Student: What surface does this minibinder cover on its target, a CopC domain-containing protein?

Target: MGVKSFIAMAILAVAPQMVWAHAHFVASTPAPGAVVERTPDKLTLRVTEGLEPIYSKLVLLDAAGQTVSTGVSSLVPGDDKTLALPIDRQLAPGVYTARWQVLSKDGHKTQGSWSFTVRP

Starting binder: GPPPPPPSADDREVARIILEMREAAANKIMSEEELRAFFMRALEKVENPEHARKVAEVGREILQ

This is the structural model for those sequences.
């Protein structure tokens, strides 16, 4: 009986210790800093938290910071932690930046980017 | 006695955003993709995480 109050406090402590769910970068393809020999068929971004599809997107920029025409990014079916951006054109050799913005299902917005190089 | 306190500016903003989303969908002029883009722009205006969850939930309900 007396220990149940401490157990209830411990359970509440575990629940309040649940971290605010900001989505953080886990992995990408191409990997950050990768040099690829050919234009990839798609970019992927994996993050730590489930994403709201409405706000979450991935775009590609060239070395001049201009948006590259691509397909429309979307969550991988059955995997709400991975965004995919289809690349439906050849990329000229150079450095590219993938920029992302996401909304986790807990309502937290995060953003970031990574770069890769397409070799001649 | 004193008048009741008004809704916060944040509460009024969220309510207005949700109304705009429902009106945009009710017009049936926009495609699903255009509605998604409209809802994405609506979410840009929302900073509070709890409000962002609510706005996103309304958007999902409309699109499904």
């Amino acid at each position: 009986m007396g220990v149940k109050s401490f157990i209830a406090m411990a359970i509440l402590a575990v629940a309040p210790q649940m971290v605010w769910a900001h989505a953080h970068f886990v992995a990408s393809t191409p990997a950050p800093g990768a040099v690829v020999e050919r234009t990839p068929d798609k970019l992927t971004l994996r993050v730590t938290e489930g994403l709201e599809p409405i706000y979450s997107k991935l775009v590609l920029l060239d070395a001049a910071g201009q948006t590259v025409s691509t397909g429309v990014s979307s969550l991988v079916p059955g995997d709400d932690k991975t965004l995919a951006l289809p690349i439906d054109r050849q990329l000229a050799p150079g450095v590219y930046t993938a920029r992302w913005q996401v909304l986790s299902k807990d309502g937290h917005k995060t953003q970031g980017s990574w770069s890769f190089t397409v070799r001649p | 006695g004193p008048p009741p306190p008004p809704p916060s500016a944040d509460d009024r903003e969220v309510a207005r955003i949700i109304l705009e989303m429902r009106e945009a969908a009710a017009n049936k002029i926009m495609s699903e993709e255009e509605l998604r883009a409209f809802f994405m722009r609506a979410l840009e205006k929302v900073e509070n995480p709890e409000h962002a969850r609510k706005v996103a939930e309304v958007g999902r309900e409309i699109l499904q």

Tutor: It covers a patch of strands and loops, with hydrophobic side chains among charged ones. All structures and binding effects here come from prediction, not laboratory measurement.

On the binder's second helix, M40 and L43 lie against target I54 and Y55, and L43 also reaches target L103. Binder L43 and V46 make backbone hydrogen bonds to target K109. The third helix runs along target K105 through H108, and its R60 forms a salt bridge with target E52.

Student: Do the binder substitutions R to P at position 36, M to Q at 40 and R to L at 60 improve recognition?

Tutor: No, predicted recognition worsens greatly, and no reliable complex emerges. Proline may disrupt the second helix, glutamine makes a hydrophobic contact polar, and leucine cannot form the salt bridge to target E52. Their effects cannot be separated.

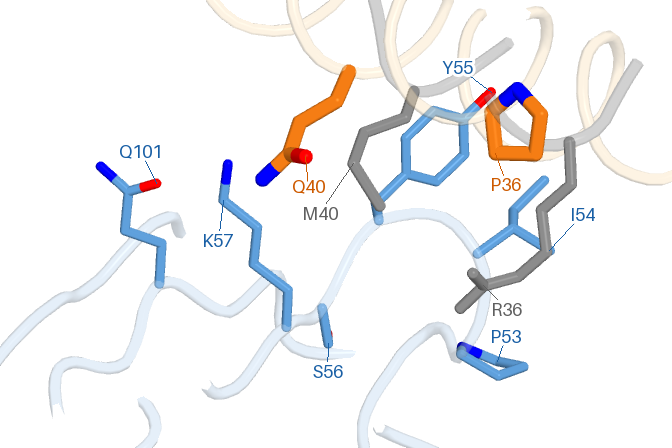
M to Q at position 40 and R to P at 36 near target I54, Y55 and K57, with old side chains gray, new ones orange and target residues blue. These views use one predicted model apiece and draw its polar contacts as dashes; the text counts only contacts that most of the models share.

Student: Briefly: E to K at position 13, L to H at 43, and binding?

Tutor: Predicted binding suffers badly, with no dependable placement. Position 13 has no steady target contact beforehand, so the likelier cause in this design is losing leucine's hydrophobic cover of target I54, Y55 and L103.

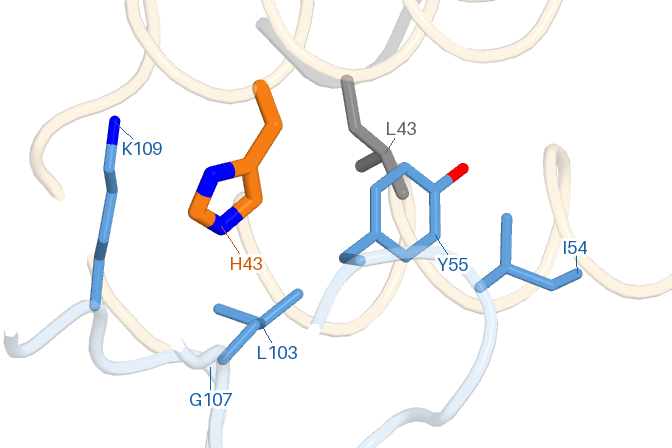
L to H at position 43, beside target I54, Y55 and L103.

Student: Would you expect D to R at position 11 and L to F at 43 to loosen the hold?

Tutor: Yes, the modelled hold loosens sharply, and the arrangement becomes uncertain. Phenylalanine is hydrophobic too, but its rigid ring may fit leucine's place poorly. The charge reversal outside the interface could also contribute.

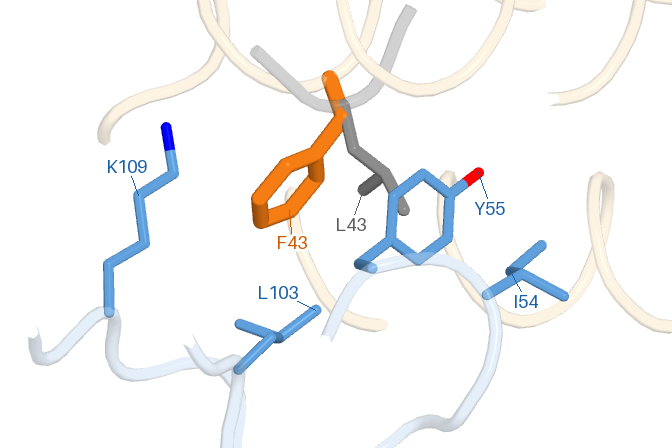
L to F at position 43, with target I54, Y55, L103 and K109.

Student: Does the mutant with R to V at position 36 and R to N at 53 bind more tightly than the incumbent, our best so far?

Tutor: No, less tightly, by prediction. Either residue at 36 only grazes target I54. Binder R53 rests on target K105 and D106 and hydrogen-bonds to the D106 backbone; the shorter asparagine bonds to the target's G107 backbone instead. The lost packing may explain the decline.

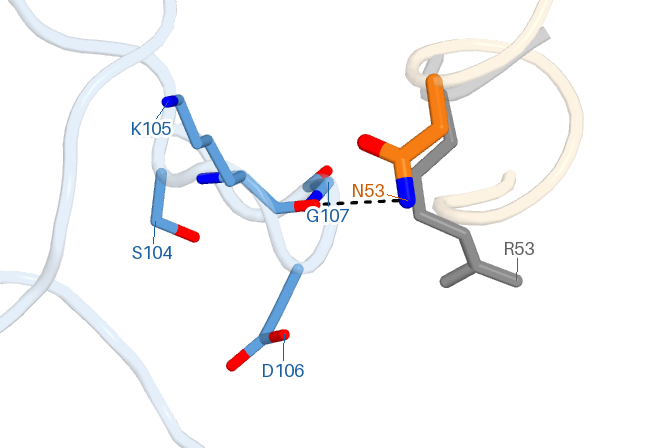
R to N at position 53, near target K105, D106 and G107.

Student: Do E to D at position 33 and L to H at 43 confer improved recognition?

Tutor: No, computed recognition is far worse, without a trustworthy complex. Position 33 lies off the interface, so suspicion again falls on putting polar histidine in leucine's place in this design.

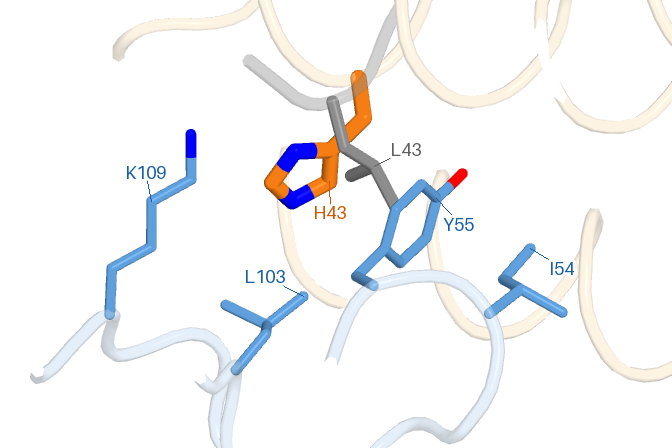
L to H at position 43, among target I54, Y55, L103 and K109.

Student: In short, what do R to L at position 36 and P to T at 49 do to binding?

Tutor: They are predicted to impair it severely, leaving the binder's placement unresolved. Binder P49 sits against target G107 and H108, and its ring may both supply contact and shape the start of the third helix. Neither substitution is isolated, though.

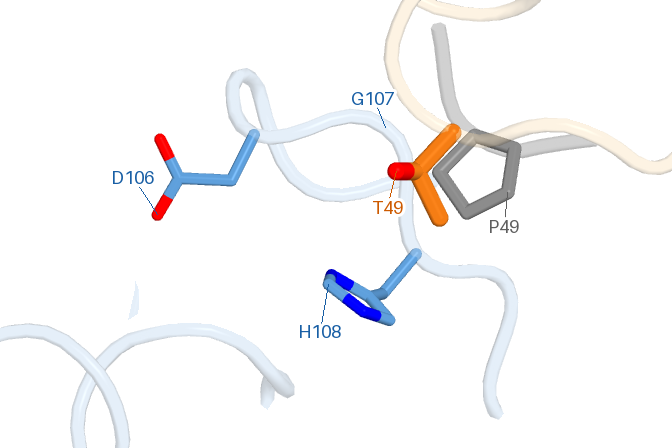
P to T at position 49, beside target D106, G107 and H108.

Student: Should V to L at position 55 and G to S at 59 loosen the hold?

Tutor: No, the predicted hold tightens, and this becomes the incumbent. Binder S59 settles against target I54, which glycine hardly reaches, while binder position 55 still has no steady contact. Binder E44 trades packing against target Y55 for a backbone hydrogen bond to K109, and binder R53 loses its bond to target D106. Both substitutions might also steady the third helix.

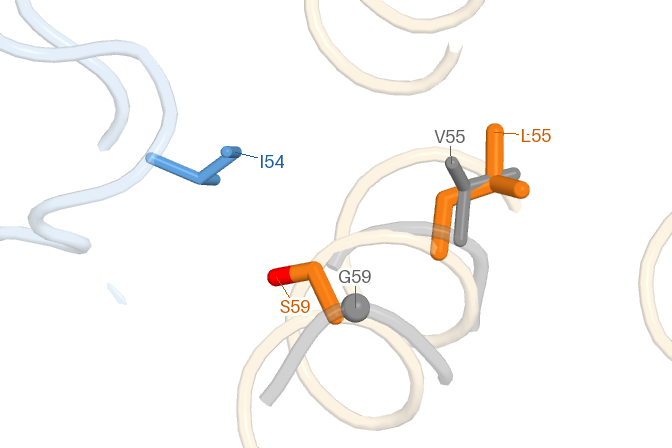
G to S at position 59 and V to L at 55, with target I54.

Student: With R to F at position 36, V to Y at 46 and R to K at 60, is binding tighter than the new incumbent's?

Tutor: No, it is modelled as far weaker, with no credible arrangement. Aromatic rings may crowd binder position 36 against target I54 or disturb the bond from binder 46 to target K109. Lysine keeps arginine's charge but may reach target E52 less well.

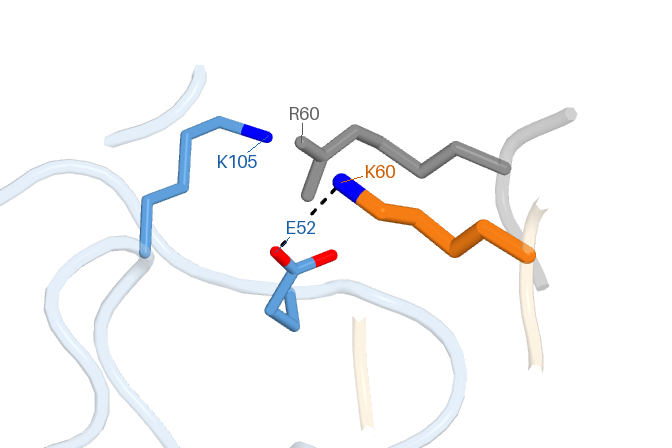
R to K at position 60, near target E52 and K105.

Student: Does recognition improve with M to F at position 40, E to T at 44, A to Y at 56 and R to N at 60?

Tutor: No, predicted recognition falls steeply, and the interface is undefined. Binder M40 and E44 both engage target Y55, so those contacts are at risk. Near target E52, tyrosine may overfill alanine's space, and asparagine lacks the charge for a salt bridge.

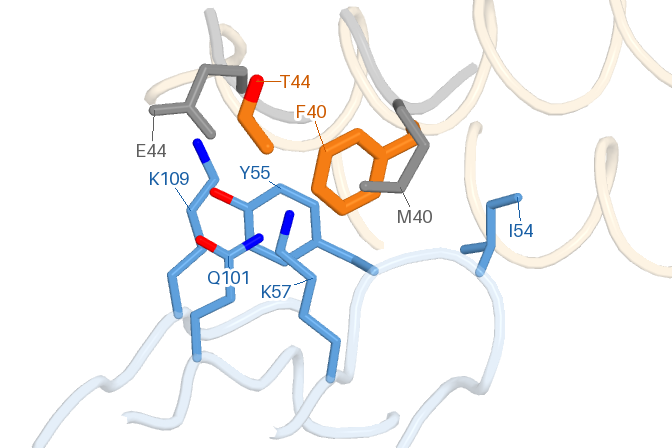
M to F at position 40 and E to T at 44, overlaid on the incumbent's pose near target Y55 and K109.

Student: Briefly: R to L at position 36, V to M at 46, and binding?

Tutor: They impair it in the prediction. Both positions keep their contacts, with target I54 and K109 respectively. Target I54 gains binder M40 and loses binder S59, an exchange that does not clearly explain the result.

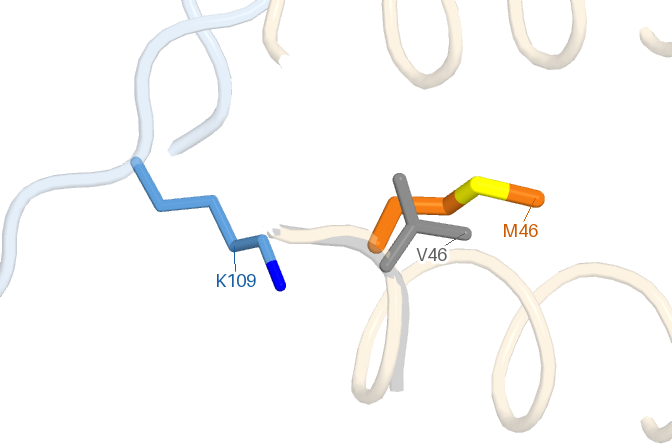
V to M at position 46, beside target K109.

Student: Would you expect a looser hold from M to L at position 40, L to F at 43, K to E at 45 and A to L at 52?

Tutor: Yes, the computed hold loosens. Binder L52 reaches target L103 and K109 as well as G107, and binder E47 gains a salt bridge to K109. However, binder positions 39 and 43 leave target I54, and binder E44 loses its hydrogen bonds, which may outweigh the gains.

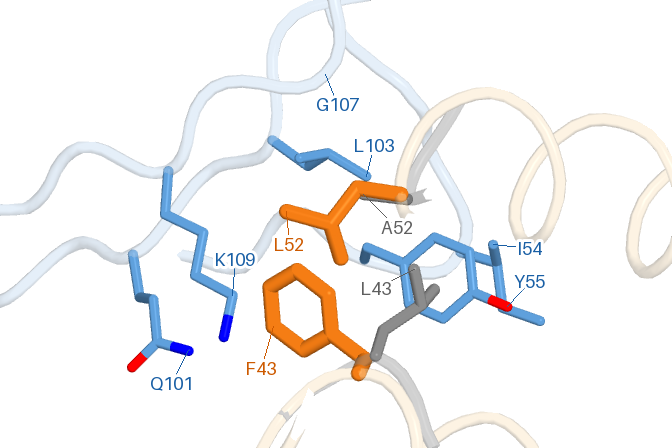
L to F at position 43 and A to L at 52, with target Y55, L103, G107 and K109.

Student: Does the mutant with K to E at position 45, V to M at 46 and A to L at 52 bind more tightly?

Tutor: No, about as tightly in the model, so the incumbent stays. Binder L52 again adds contact with target L103 and K109, while positions 45 and 46 behave as before. More contact need not mean a better design.

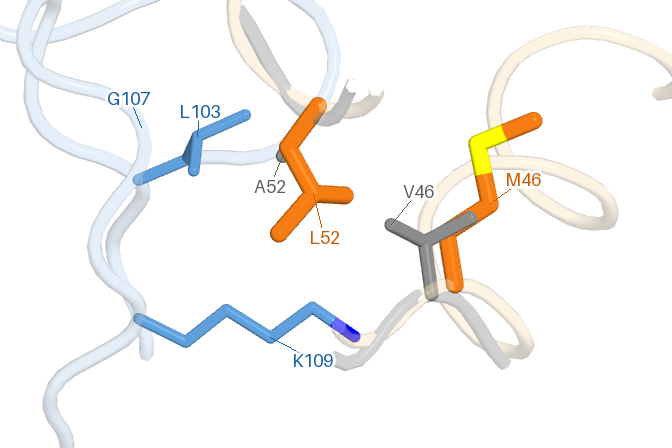
A to L at position 52 and V to M at 46, near target L103, G107 and K109.

Student: Do R to M at position 36, F to Y at 39, P to D at 49 and S to M at 59 improve recognition?

Tutor: No, predicted recognition is much poorer, and the binder finds no convincing position. Three substitutions alter side chains resting on target I54, while aspartate puts a charge where proline meets target G107 and H108. Either patch could be responsible.

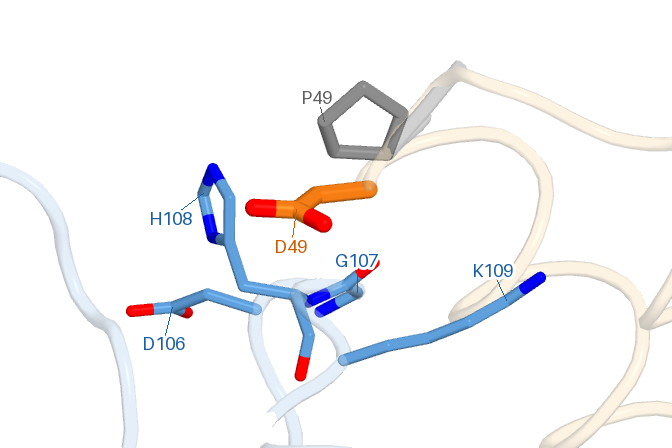
P to D at position 49, overlaid on the incumbent's pose near target G107 and H108.

Student: Briefly: A to R at position 15, L to H at 43, A to L at 52, and binding?

Tutor: Predicted binding improves, and all three carry forward. Binder H43 keeps target Y55 and the backbone bond to K109 but gives up I54 and L103. Binder L52 now covers target L103, which may be why histidine is tolerated this time. Binder E47 pairs with target K109 and binder R53 regains its bond to target D106, although binder E44 loses its hydrogen bonds. Binder R15 makes no lasting contact.

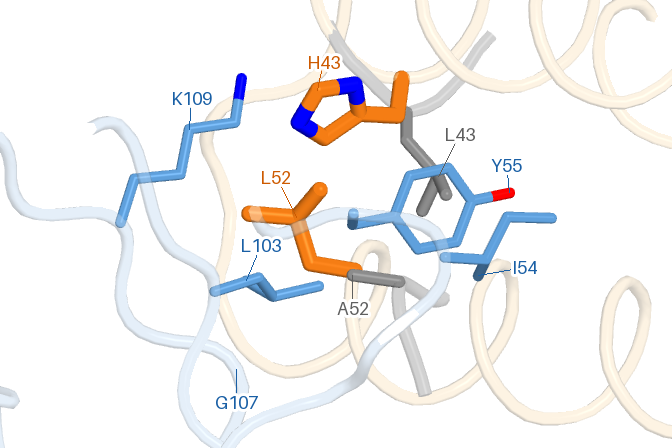
L to H at position 43 and A to L at 52, with target Y55, L103, G107 and K109.

Student: Would you expect S to R at position 8, K to G at 28, V to M at 46 and E to A at 50 to loosen the hold?

Tutor: No, the modelled hold tightens, making this the incumbent. Of the four, only position 46 steadily touches the target, through the same backbone bond to K109. Binder L55 gains target Y55 as binder S59 leaves target I54, but the contacts offer no clear explanation.

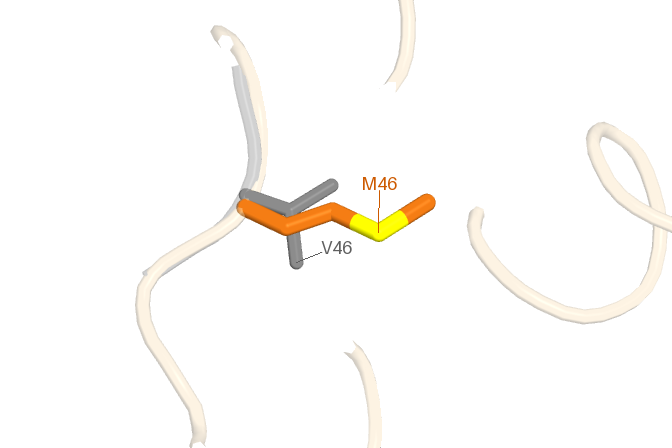
V to M at position 46, with no target residue near enough to be drawn.

Student: Does the mutant with F to M at position 39, M to E at 40 and L to A at 52 bind more tightly?

Tutor: No, far less tightly, by prediction. Binder E40 gains a salt bridge to target K57 and a hydrogen bond to Q101 but leaves target Y55, which binder M39 still touches. Binder A52 falls short of target K109, binder M46 loses its bond there, and binder L55 and S59 lose interactions with target Y55. The new polar contacts apparently cannot compensate.

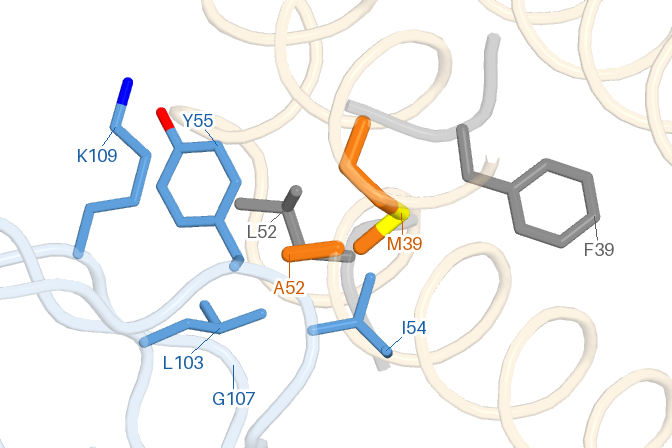
L to A at position 52 and F to M at 39, near target I54, Y55, L103 and K109.

Student: Do F to Y at position 39, E to M at 44, L to I at 55 and S to R at 59 improve recognition?

Tutor: No, computed recognition worsens greatly, with no reliable placement. Binder positions 39, 55 and 59 all meet target Y55, where an added hydroxyl, different branching or a long charged side chain could spoil the fit.

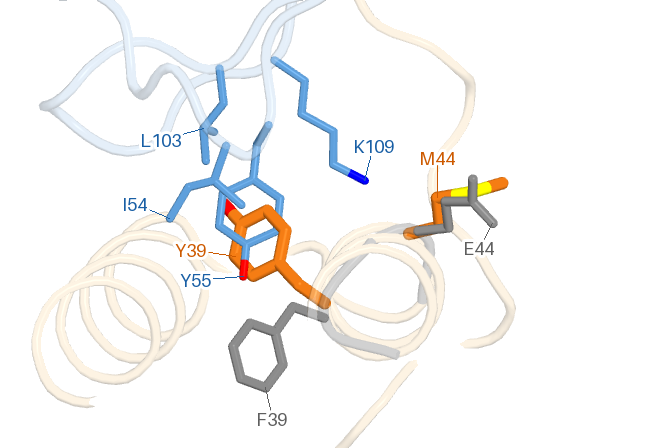
E to M at position 44 and F to Y at 39, overlaid on the incumbent's pose near target Y55 and K109.

Student: In short, what do M to D at position 21, E to Y at 47 and R to K at 53 do to binding?

Tutor: They are expected to impair it severely, and the complex becomes uncertain. Tyrosine cannot keep the salt bridge to target K109, lysine may miss arginine's bond to target D106, and aspartate brings a charge near target Y55. Any of these might contribute.

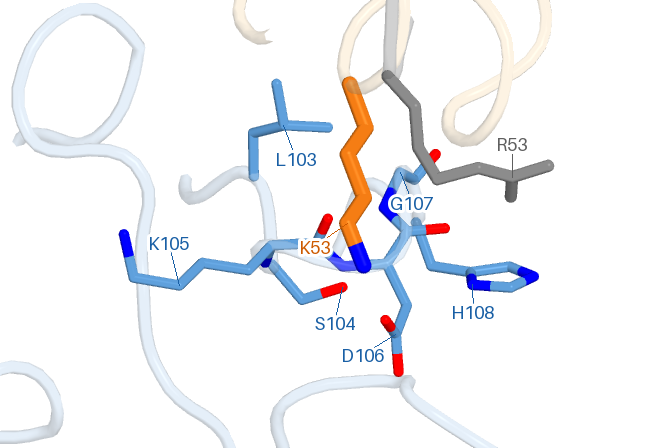
R to K at position 53, overlaid on the incumbent's pose near target K105, D106 and G107.

Student: Which design is best overall, and what does this target want?

Tutor: The mutant that adds R8, G28, M46 and A50 while keeping R15, H43, L52, L55 and S59. It is predicted to be far better than the start, with a confidently modelled interface.

Final binder: GPPPPPPRADDREVRRIILEMREAAANGIMSEEELRAFFMRAHEKMENPAHLRKLAEVSREILQ

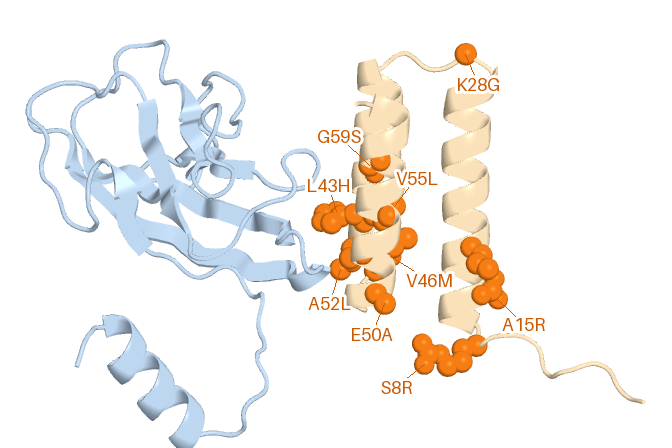
The final complex, with the target pale blue, the binder pale orange and side chains that differ from the start as orange spheres.

The predictions favor surrounding target Y55 with the binder's hydrophobic F39, M40 and L55, the ring of H43 and a small hydrogen-bonding S59. They favor a leucine over target L103, here binder L52, and holding target K109 with backbone bonds from binder 43 and 46 plus the acidic E47. Along the third helix, they favor proline at 49 against target G107 and H108, arginine at 53 for target D106, and a small A56 and positive R60 at target E52, with binder L63 on target I54.

They disfavor phenylalanine at binder position 43, histidine there without leucine at 52, polar side chains at 40, bulky ones at 56 or 59, and replacing P49, R53 or R60. Since every mutant combines substitutions, each of these preferences remains an inference.